Mutating a nanobody against a Paenibacillus GIY-YIG protein

The target is a GIY-YIG domain-containing protein from Paenibacillus.

Target sequence: MEKSKRKELAYNYAHSHRPMGVYRIVNTRNDKAFVGSSLNLDGVWNKHKFMLDIGNHDNKALQADWKEYGEKAFVFEILEQIKPEEDFVAEVSELAKYRKLLPDMENKWLEQLSPYGDRGYLKKK

Starting nanobody, numbered sequentially along the chain: QLQLVESGGGLVQAGGSMRLSCAASRNIKYFEVGWHRQAPGKQRELVAKILATYTTYADSVKGRFTISRDNTKNTVYLQMNSLKVEDTAVYYCAATIPRDGRTYWGQGTQVTVSS

Predicted structure:
């Protein structure tokens, strides 16, 4: 295998193991939480912060509290990661089954944390 | 119902280390799990807690104690290093449902630190 193709294969392999999962954003001043899931946990917080900083976040309640309390009031926490088994990360079909798990994982965390009303920024349904 | 069973307590010399375990009767992945302690003549106090991967510690134990969890074993651990005589207490495991605050307690395990 040529060196440039080996570097490309190593790059693709590393990106296929990016952390995926469920997270929350907590306002430490009022304990309200936003819960979501992402195929890329490494980048999702920065994406939220960018939209909140420019005033264009889809969640109006979170946007309002971001403006009132400022960024330092908020904490990003990973609730659960999907990690492929070390022995069997070999095919796209294996990674696809892990990505199908995200909606179910998020729903279970939503049920347990109930981040609605006084507890958070989400609306039921 | 959730049952919690603590283990790992006992007698240890000051400066020593000890690891407590809290085994749960069912999956505790979604629970906030914590260690509390009660010394003779004192109120029960929070020592450490964990929700998912997020941990919180009492100031008196920061840097000396580490809480961790193994969801495949339904178990939460408290690693206690650099133990002091004032760490002597009964240590209790507690698991709390975050959305409604319902809390389940273990029976406790005695930790005695001698000088």
């Amino acid at each position: 295998m040529e060196k440039s193709k080996r570097k490309e294969l190593a790059y693709n392999y590393a990106h296929s193991h990016r952390p995926m999962g469920v997270y929350r954003i907590v306002n430490t001043r009022n304990d309200k939480a936003f819960v979501g899931s992402s195929l890329n946990l490494d980048g999702v917080w920065n994406k939220h912060k960018f939209m909140l900083d420019i005033g264009n976040h889809d969640n109006k309640a979170l946007q309002a509290d971001w403006k009132e309390y400022g960024e330092k009031a908020f904490v990003f926490e990973i609730l659960e990661q999907i990690k492929p088994e070390e022995d069997f990360v070999a095919e796209v079909s294996e990674l696809a089954k892990y990505r199908k798990l995200l909606p179910d994982m998020e729903n279970k965390w939503l049920e347990q944390l109930s981040p609605y009303g006084d507890r958070g920024y989400l609306k039921k349904k | 119902q959730l049952q919690l069973v603590e283990s790992g307590g006992g007698l240890v010399q000051a400066g020593g280390s000890m690891r407590l375990s809290c085994a749960a009767s069912r999956n505790i992945k979604y629970f906030e799990v914590g260690w509390h302690r009660q010394a003779p003549g004192k109120q029960r106090e929070l020592v450490a807690k964990i929700l998912a991967t997020y941990t919180t510690y009492a100031d008196s134990v920061k840097g000396r104690f580490t809480i961790s969890r193994d969801n495949t074993k339904n178990t939460v651990y408290l690693q206690m290093n650099s133990l002091k005589v004032e760490d002597t207490a009964v240590y209790y495991c507690a698991a709390t449902i975050p959305r409604d605050g319902r809390t389940y307690w273990g029976q406790g395990t005695q930790v005695t630190v001698s000088s």

All structures and binding changes here are computed predictions, not laboratory measurements.

Step 1. I only have budget for variants that improve binding. Does changing the binder's Y to L at position 30 and Y to K at position 54 qualify?

Prediction: It doesn't; modelled binding drops sharply. In the starting design, binder Y30 in CDR1 rests against target K108, W109 and Q112, and Y54 in CDR2 against target E77. The variant has no reliable pose, and neither mutation can be blamed alone. The starting design remains the template, the best design so far.

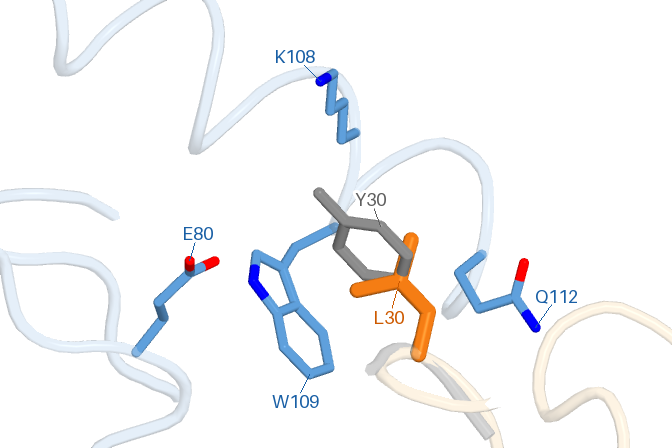
Y to L at position 30 near target K108, W109 and Q112, with the old side chain gray, the new one orange and target residues blue. Dashes in these pictures mark polar contacts in a single prediction; some don't hold up in repeat predictions, and the text doesn't count them.

Step 2. Which way does binding move with A to G at position 52 and Y to S at position 54, both in CDR2?

Prediction: Upward; expected binding improves greatly. Binder A52 lies against target L79, whereas G52 only grazes L79 and W109. Binder S54 keeps the contact with target E77 and adds a backbone hydrogen bond with I78. Binder T53 gains a backbone bond with target L79, and binder L51 settles onto L79 and W109, though binder K29 loses its packing on target E80. Smaller side chains may let the loop fit closer, but their separate effects are unknown. Both mutations enter the template.

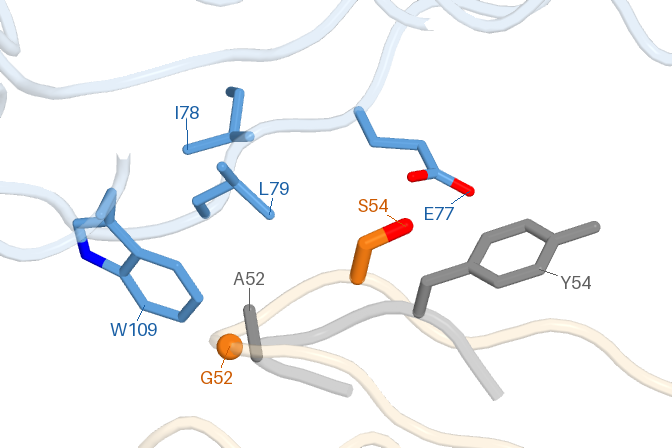
A to G at position 52 and Y to S at position 54, with target E77, I78, L79 and W109.

Step 3. Does Y to I at position 30 favour or disfavour binding?

Prediction: It strongly disfavours computed binding. Binder Y30 lies across the target helix at K108, W109 and Q112, while the isoleucine variant cannot be placed with confidence. Hydrophobicity alone seems a poor substitute for tyrosine's flat ring.

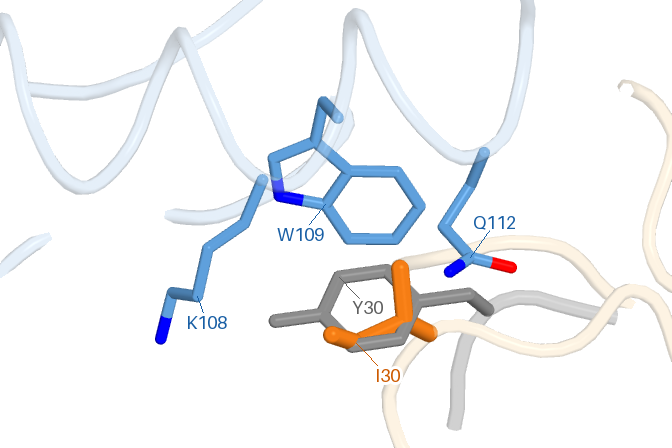
Y to I at position 30, with target K108, W109 and Q112.

Step 4. If only improvements count, does K to L at position 29, in CDR1, qualify?

Prediction: It doesn't; expected binding falls steeply. The binder trades a salt bridge with target E80 for packing on W109. In CDR2, T53 switches its backbone partner from target L79 to I78, and binder S54 loses its bond with I78. Both the lost charge pair and the altered backbone pairing may contribute.

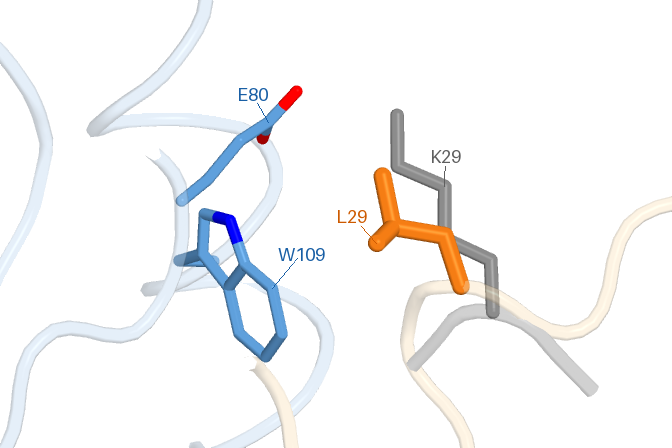
K to L at position 29, with target E80 and W109.

Step 5. For P to E at position 98, in CDR3, what is the direction of any change?

Prediction: Downward; modelled binding deteriorates. Glutamate keeps proline's contact with target L113, but the hydrogen bond from its backbone to target R119 is gone. Proline's rigid ring may hold the loop in the shape that bond needs.

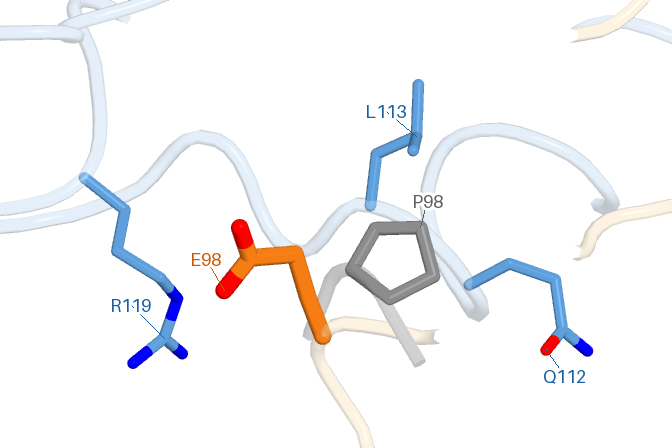
P to E at position 98, with target Q112, L113 and R119.

Step 6. Is G to T at position 52 favourable or unfavourable?

Prediction: It is highly unfavourable to computed binding. Binder G52 just brushes target L79 and W109, and with threonine no dependable pose emerges. Light contact need not mean spare room: the loop may rely on a very small residue here.

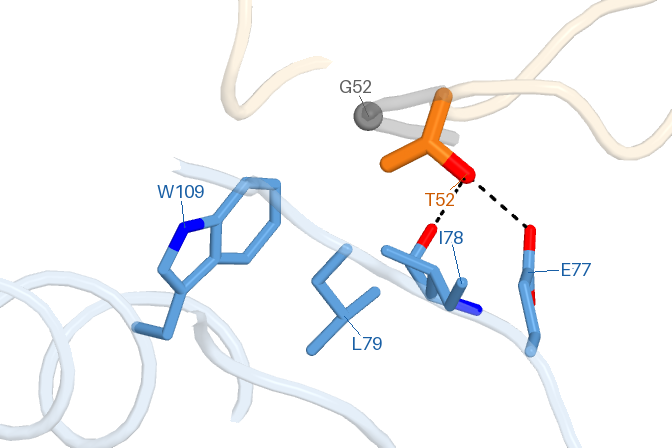
G to T at position 52, with target E77, I78, L79 and W109.

Step 7. Does Y to W at position 30, with S to K at position 54, qualify as an improvement?

Prediction: It doesn't; modelled binding is much weaker. Binder W30 meets the same target residues as tyrosine. Binder K54 still touches target E77 but forms no salt bridge and lacks the backbone bond with I78, while binder L51 loses its packing on target L79. The losses point toward CDR2, though the two mutations cannot be separated.

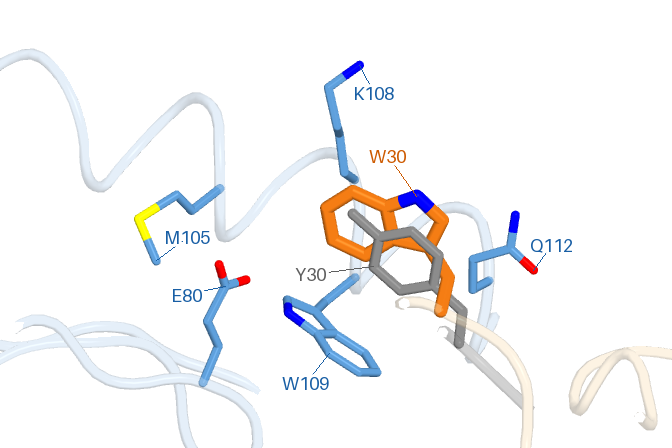
Y to W at position 30, with target M105, K108, W109 and Q112.

Step 8. In which direction do Y to V at position 30 and T to V at position 53 take binding?

Prediction: Downward; expected binding deteriorates badly. Valine offers neither the ring that binder Y30 lays on the target helix nor the hydroxyl with which binder T53 bonds to the backbone of target I78. Without a trustworthy pose, it is unclear which change matters more.

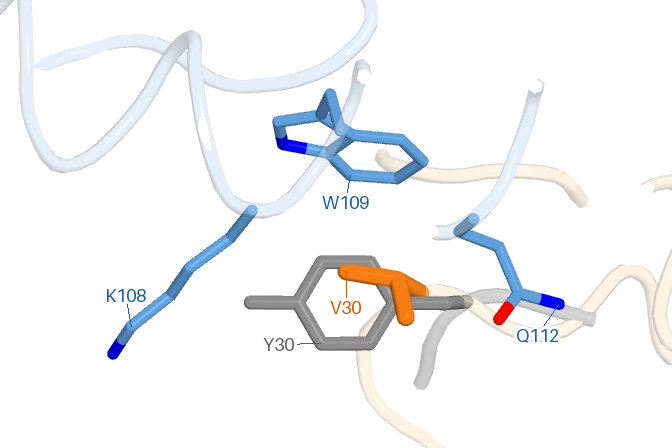
Y to V at position 30, with target K108, W109 and Q112.

Step 9. Do L to W at position 51 and T to V at position 53 together favour or disfavour binding?

Prediction: They heavily disfavour modelled binding. In the template's CDR2, L51 nestles against target R24, L79 and W109, while T53 hydrogen-bonds to the target strand. The variant's placement is uncertain. Tryptophan may be too bulky for leucine's spot, but valine could also contribute.

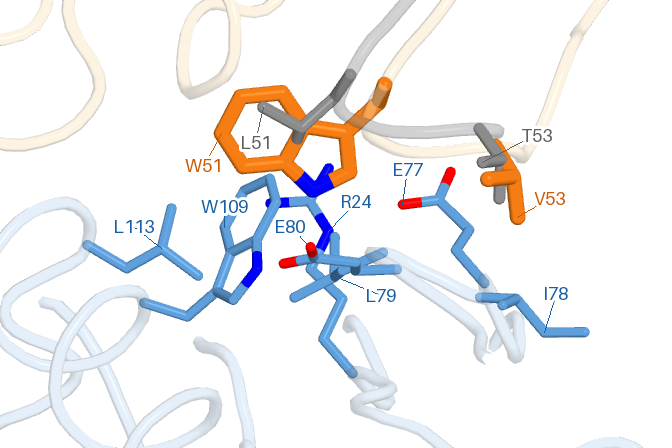
L to W at position 51 and T to V at position 53, with target R24, I78, L79 and W109.

Step 10. I can only pay for better binding. Does L to P at position 51 qualify?

Prediction: It doesn't; computed binding plunges. No convincing pose is found. Proline probably cannot match leucine's reach toward target R24, L79 and W109, and its constrained backbone may distort CDR2.

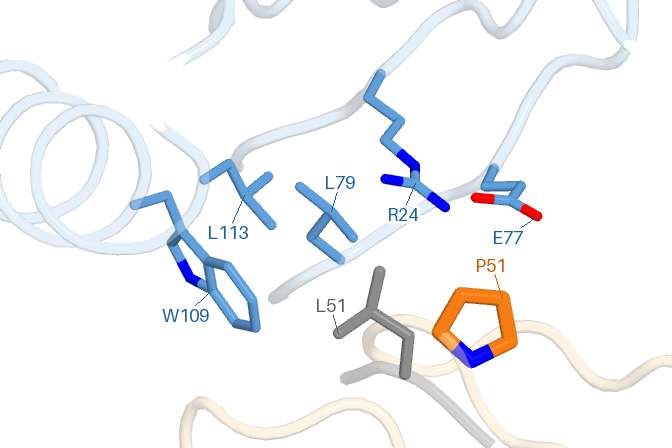
L to P at position 51, overlaid on the template's pose, with target R24, L79 and W109.

Step 11. Which way does binding go with G to L at position 52?

Prediction: Downward; binding is expected to be far weaker. Glycine's faint contact with target L79 and W109 gives way to an uncertain pose. As with threonine, a larger side chain may crowd the loop away from the target strand.

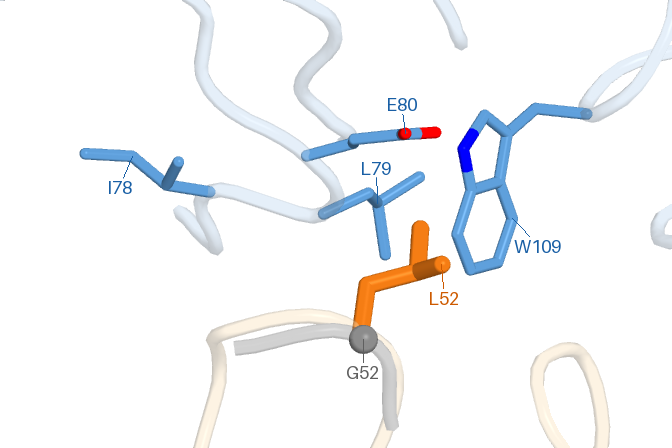
G to L at position 52, overlaid on the template's pose, with target I78, L79, E80 and W109.

Step 12. Is binding favoured or disfavoured by L to F at position 51 plus G to N at position 52?

Prediction: Modelled binding is strongly disfavoured. Both binder positions face target L79 and W109 in the template, and the variant cannot be placed reliably. Added bulk is a plausible cause at either position.

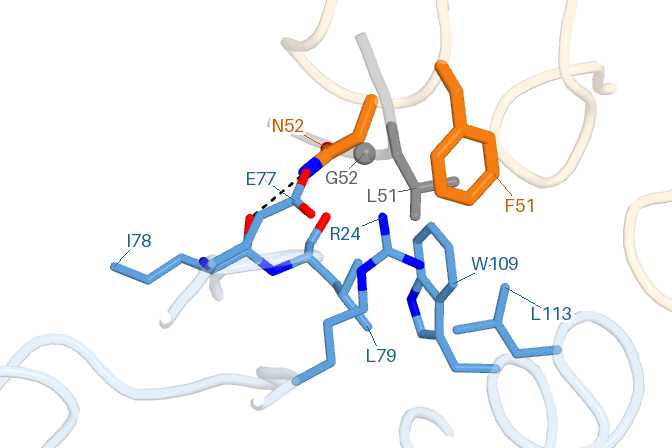
L to F at position 51 and G to N at position 52, with target R24, L79 and W109.

Step 13. With room only for gains, does T to H at position 56 plus R to Q at position 99 qualify?

Prediction: It doesn't; expected binding goes down. In CDR2, T56 skims target E77, whereas H56 makes no lasting contact. In CDR3, R99 hydrogen-bonds to the backbone of target E111 and Q112. Binder Q99 loses those bonds, still leans on target Q112, and adds contact with S114 and a backbone bond to R119. The new contacts may not repay the loss, though position 56 could share the blame.

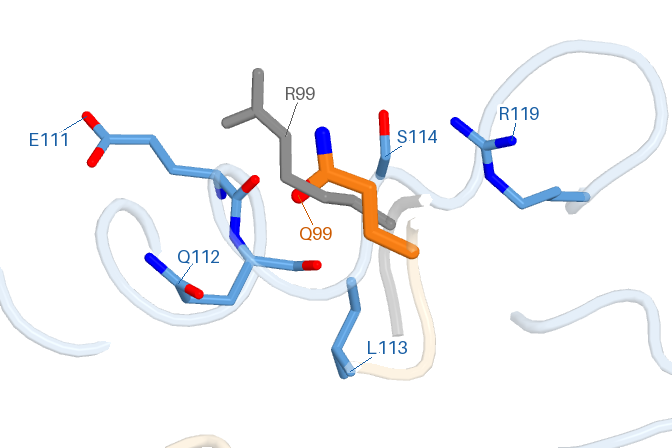
R to Q at position 99, with target E111, Q112, S114 and R119.

Step 14. For E to D at position 32 with G to D at position 52, what is the direction of any change?

Prediction: Downward; computed binding suffers greatly. Binder E32 in CDR1 lightly touches target R24, as G52 does target L79 and W109, and the variant has no credible pose. A charge beside that hydrophobic pair may be costly, but its effect is not isolated.

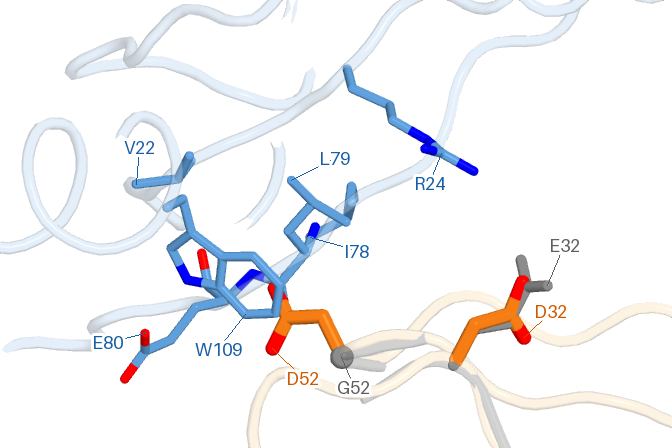
E to D at position 32 and G to D at position 52, overlaid on the template's pose, with target R24, L79 and W109.

Step 15. Does R to D at position 99 favour or disfavour binding?

Prediction: It disfavours modelled binding. Aspartate loses arginine's hydrogen bonds to target E111 and Q112 and hardly reaches Q112, although binder P98 now rests on that residue. A short, acidic side chain probably suits the backbone carbonyls at this helix end less well than a long, positive one.

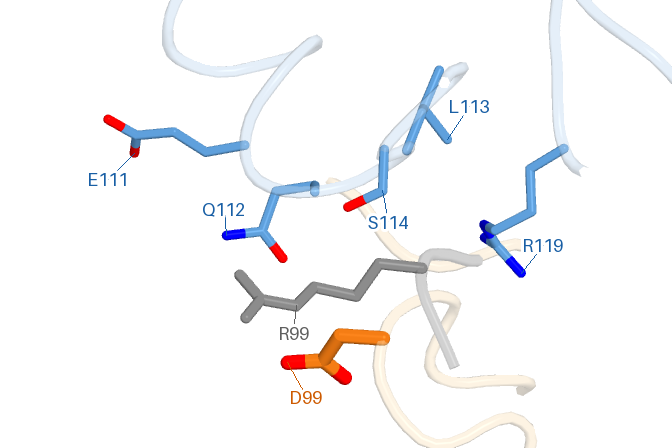
R to D at position 99, with target E111, Q112, S114 and R119.

Step 16. My budget covers only improvements. Does T to L at position 53 qualify?

Prediction: It qualifies; computed binding goes up. Threonine bonds to target I78 through its side chain and to L79 through its backbone. Leucine pairs backbone to backbone with both and lies against target I78, E80 and Q81. Binder R99 also gains contact with target S114. The broader packing and backbone pairing seem to outweigh the lost hydroxyl, and L53 joins the template.

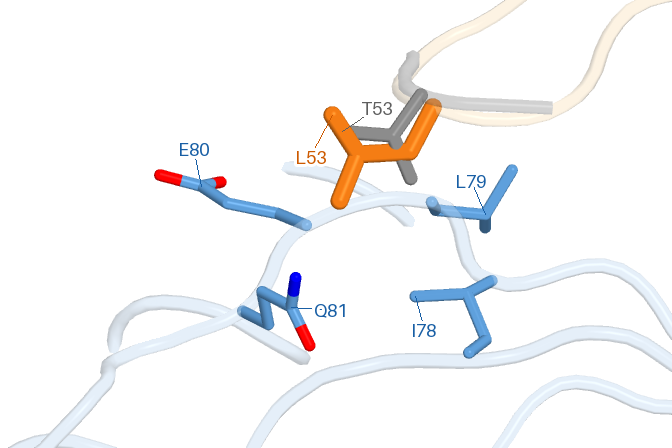
T to L at position 53, with target I78, L79, E80 and Q81.

Step 17. In which direction does L to D at position 51 move binding?

Prediction: Downward; expected binding deteriorates severely. Leucine sits against target R24, L79 and W109. Aspartate could in principle pair with R24, yet no reliable pose results, suggesting that this spot needs hydrophobic packing more than an opposite charge.

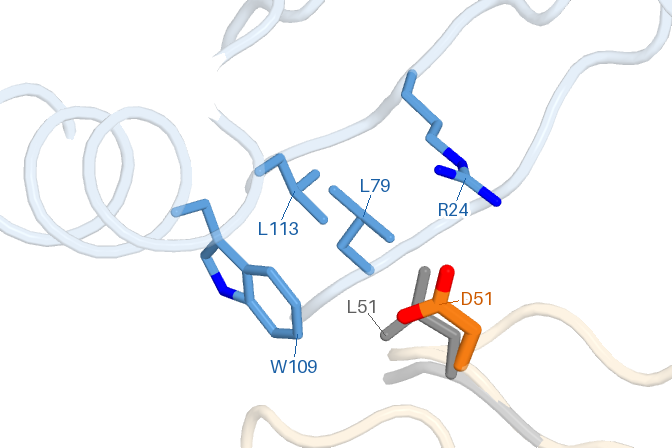
L to D at position 51, overlaid on the template's pose, with target R24, L79 and W109.

Which design comes out best overall?

It carries A to G at position 52, T to L at position 53 and Y to S at position 54. Its predicted binding is far better than the starting design's, with moderate confidence in the modelled interface.

Final sequence: QLQLVESGGGLVQAGGSMRLSCAASRNIKYFEVGWHRQAPGKQRELVAKILGLSTTYADSVKGRFTISRDNTKNTVYLQMNSLKVEDTAVYYCAATIPRDGRTYWGQGTQVTVSS

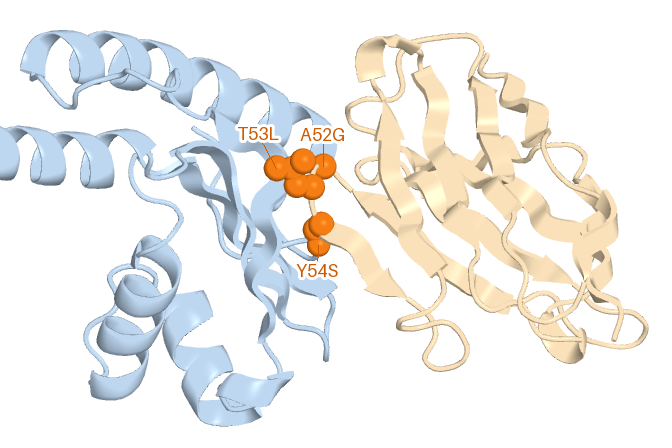
The final complex, with the target pale blue, the binder pale orange and the side chains that differ from the start as orange spheres.

What does this target want from a binder?

The predictions favour a CDR2 whose backbone pairs with the target strand at I78 and L79. On the binder, that goes with leucine at 51 against target R24, L79 and W109, leucine at 53 along the strand, and small residues at 52 and 54, glycine and serine together. In CDR1, they favour positive K29 opposite target E80 and the ring of binder Y30 on target K108, W109 and Q112. In CDR3, they favour rigid P98 and long, basic R99, which engage target Q112, L113, S114 and R119.

They argue against bulk at binder position 52, proline or aspartate at 51, aliphatic replacements at 29 or 30, and acidic residues at 98 or 99. Aromatic residues at 51 and lysine at 54 also fare poorly, though they appear only alongside other mutations.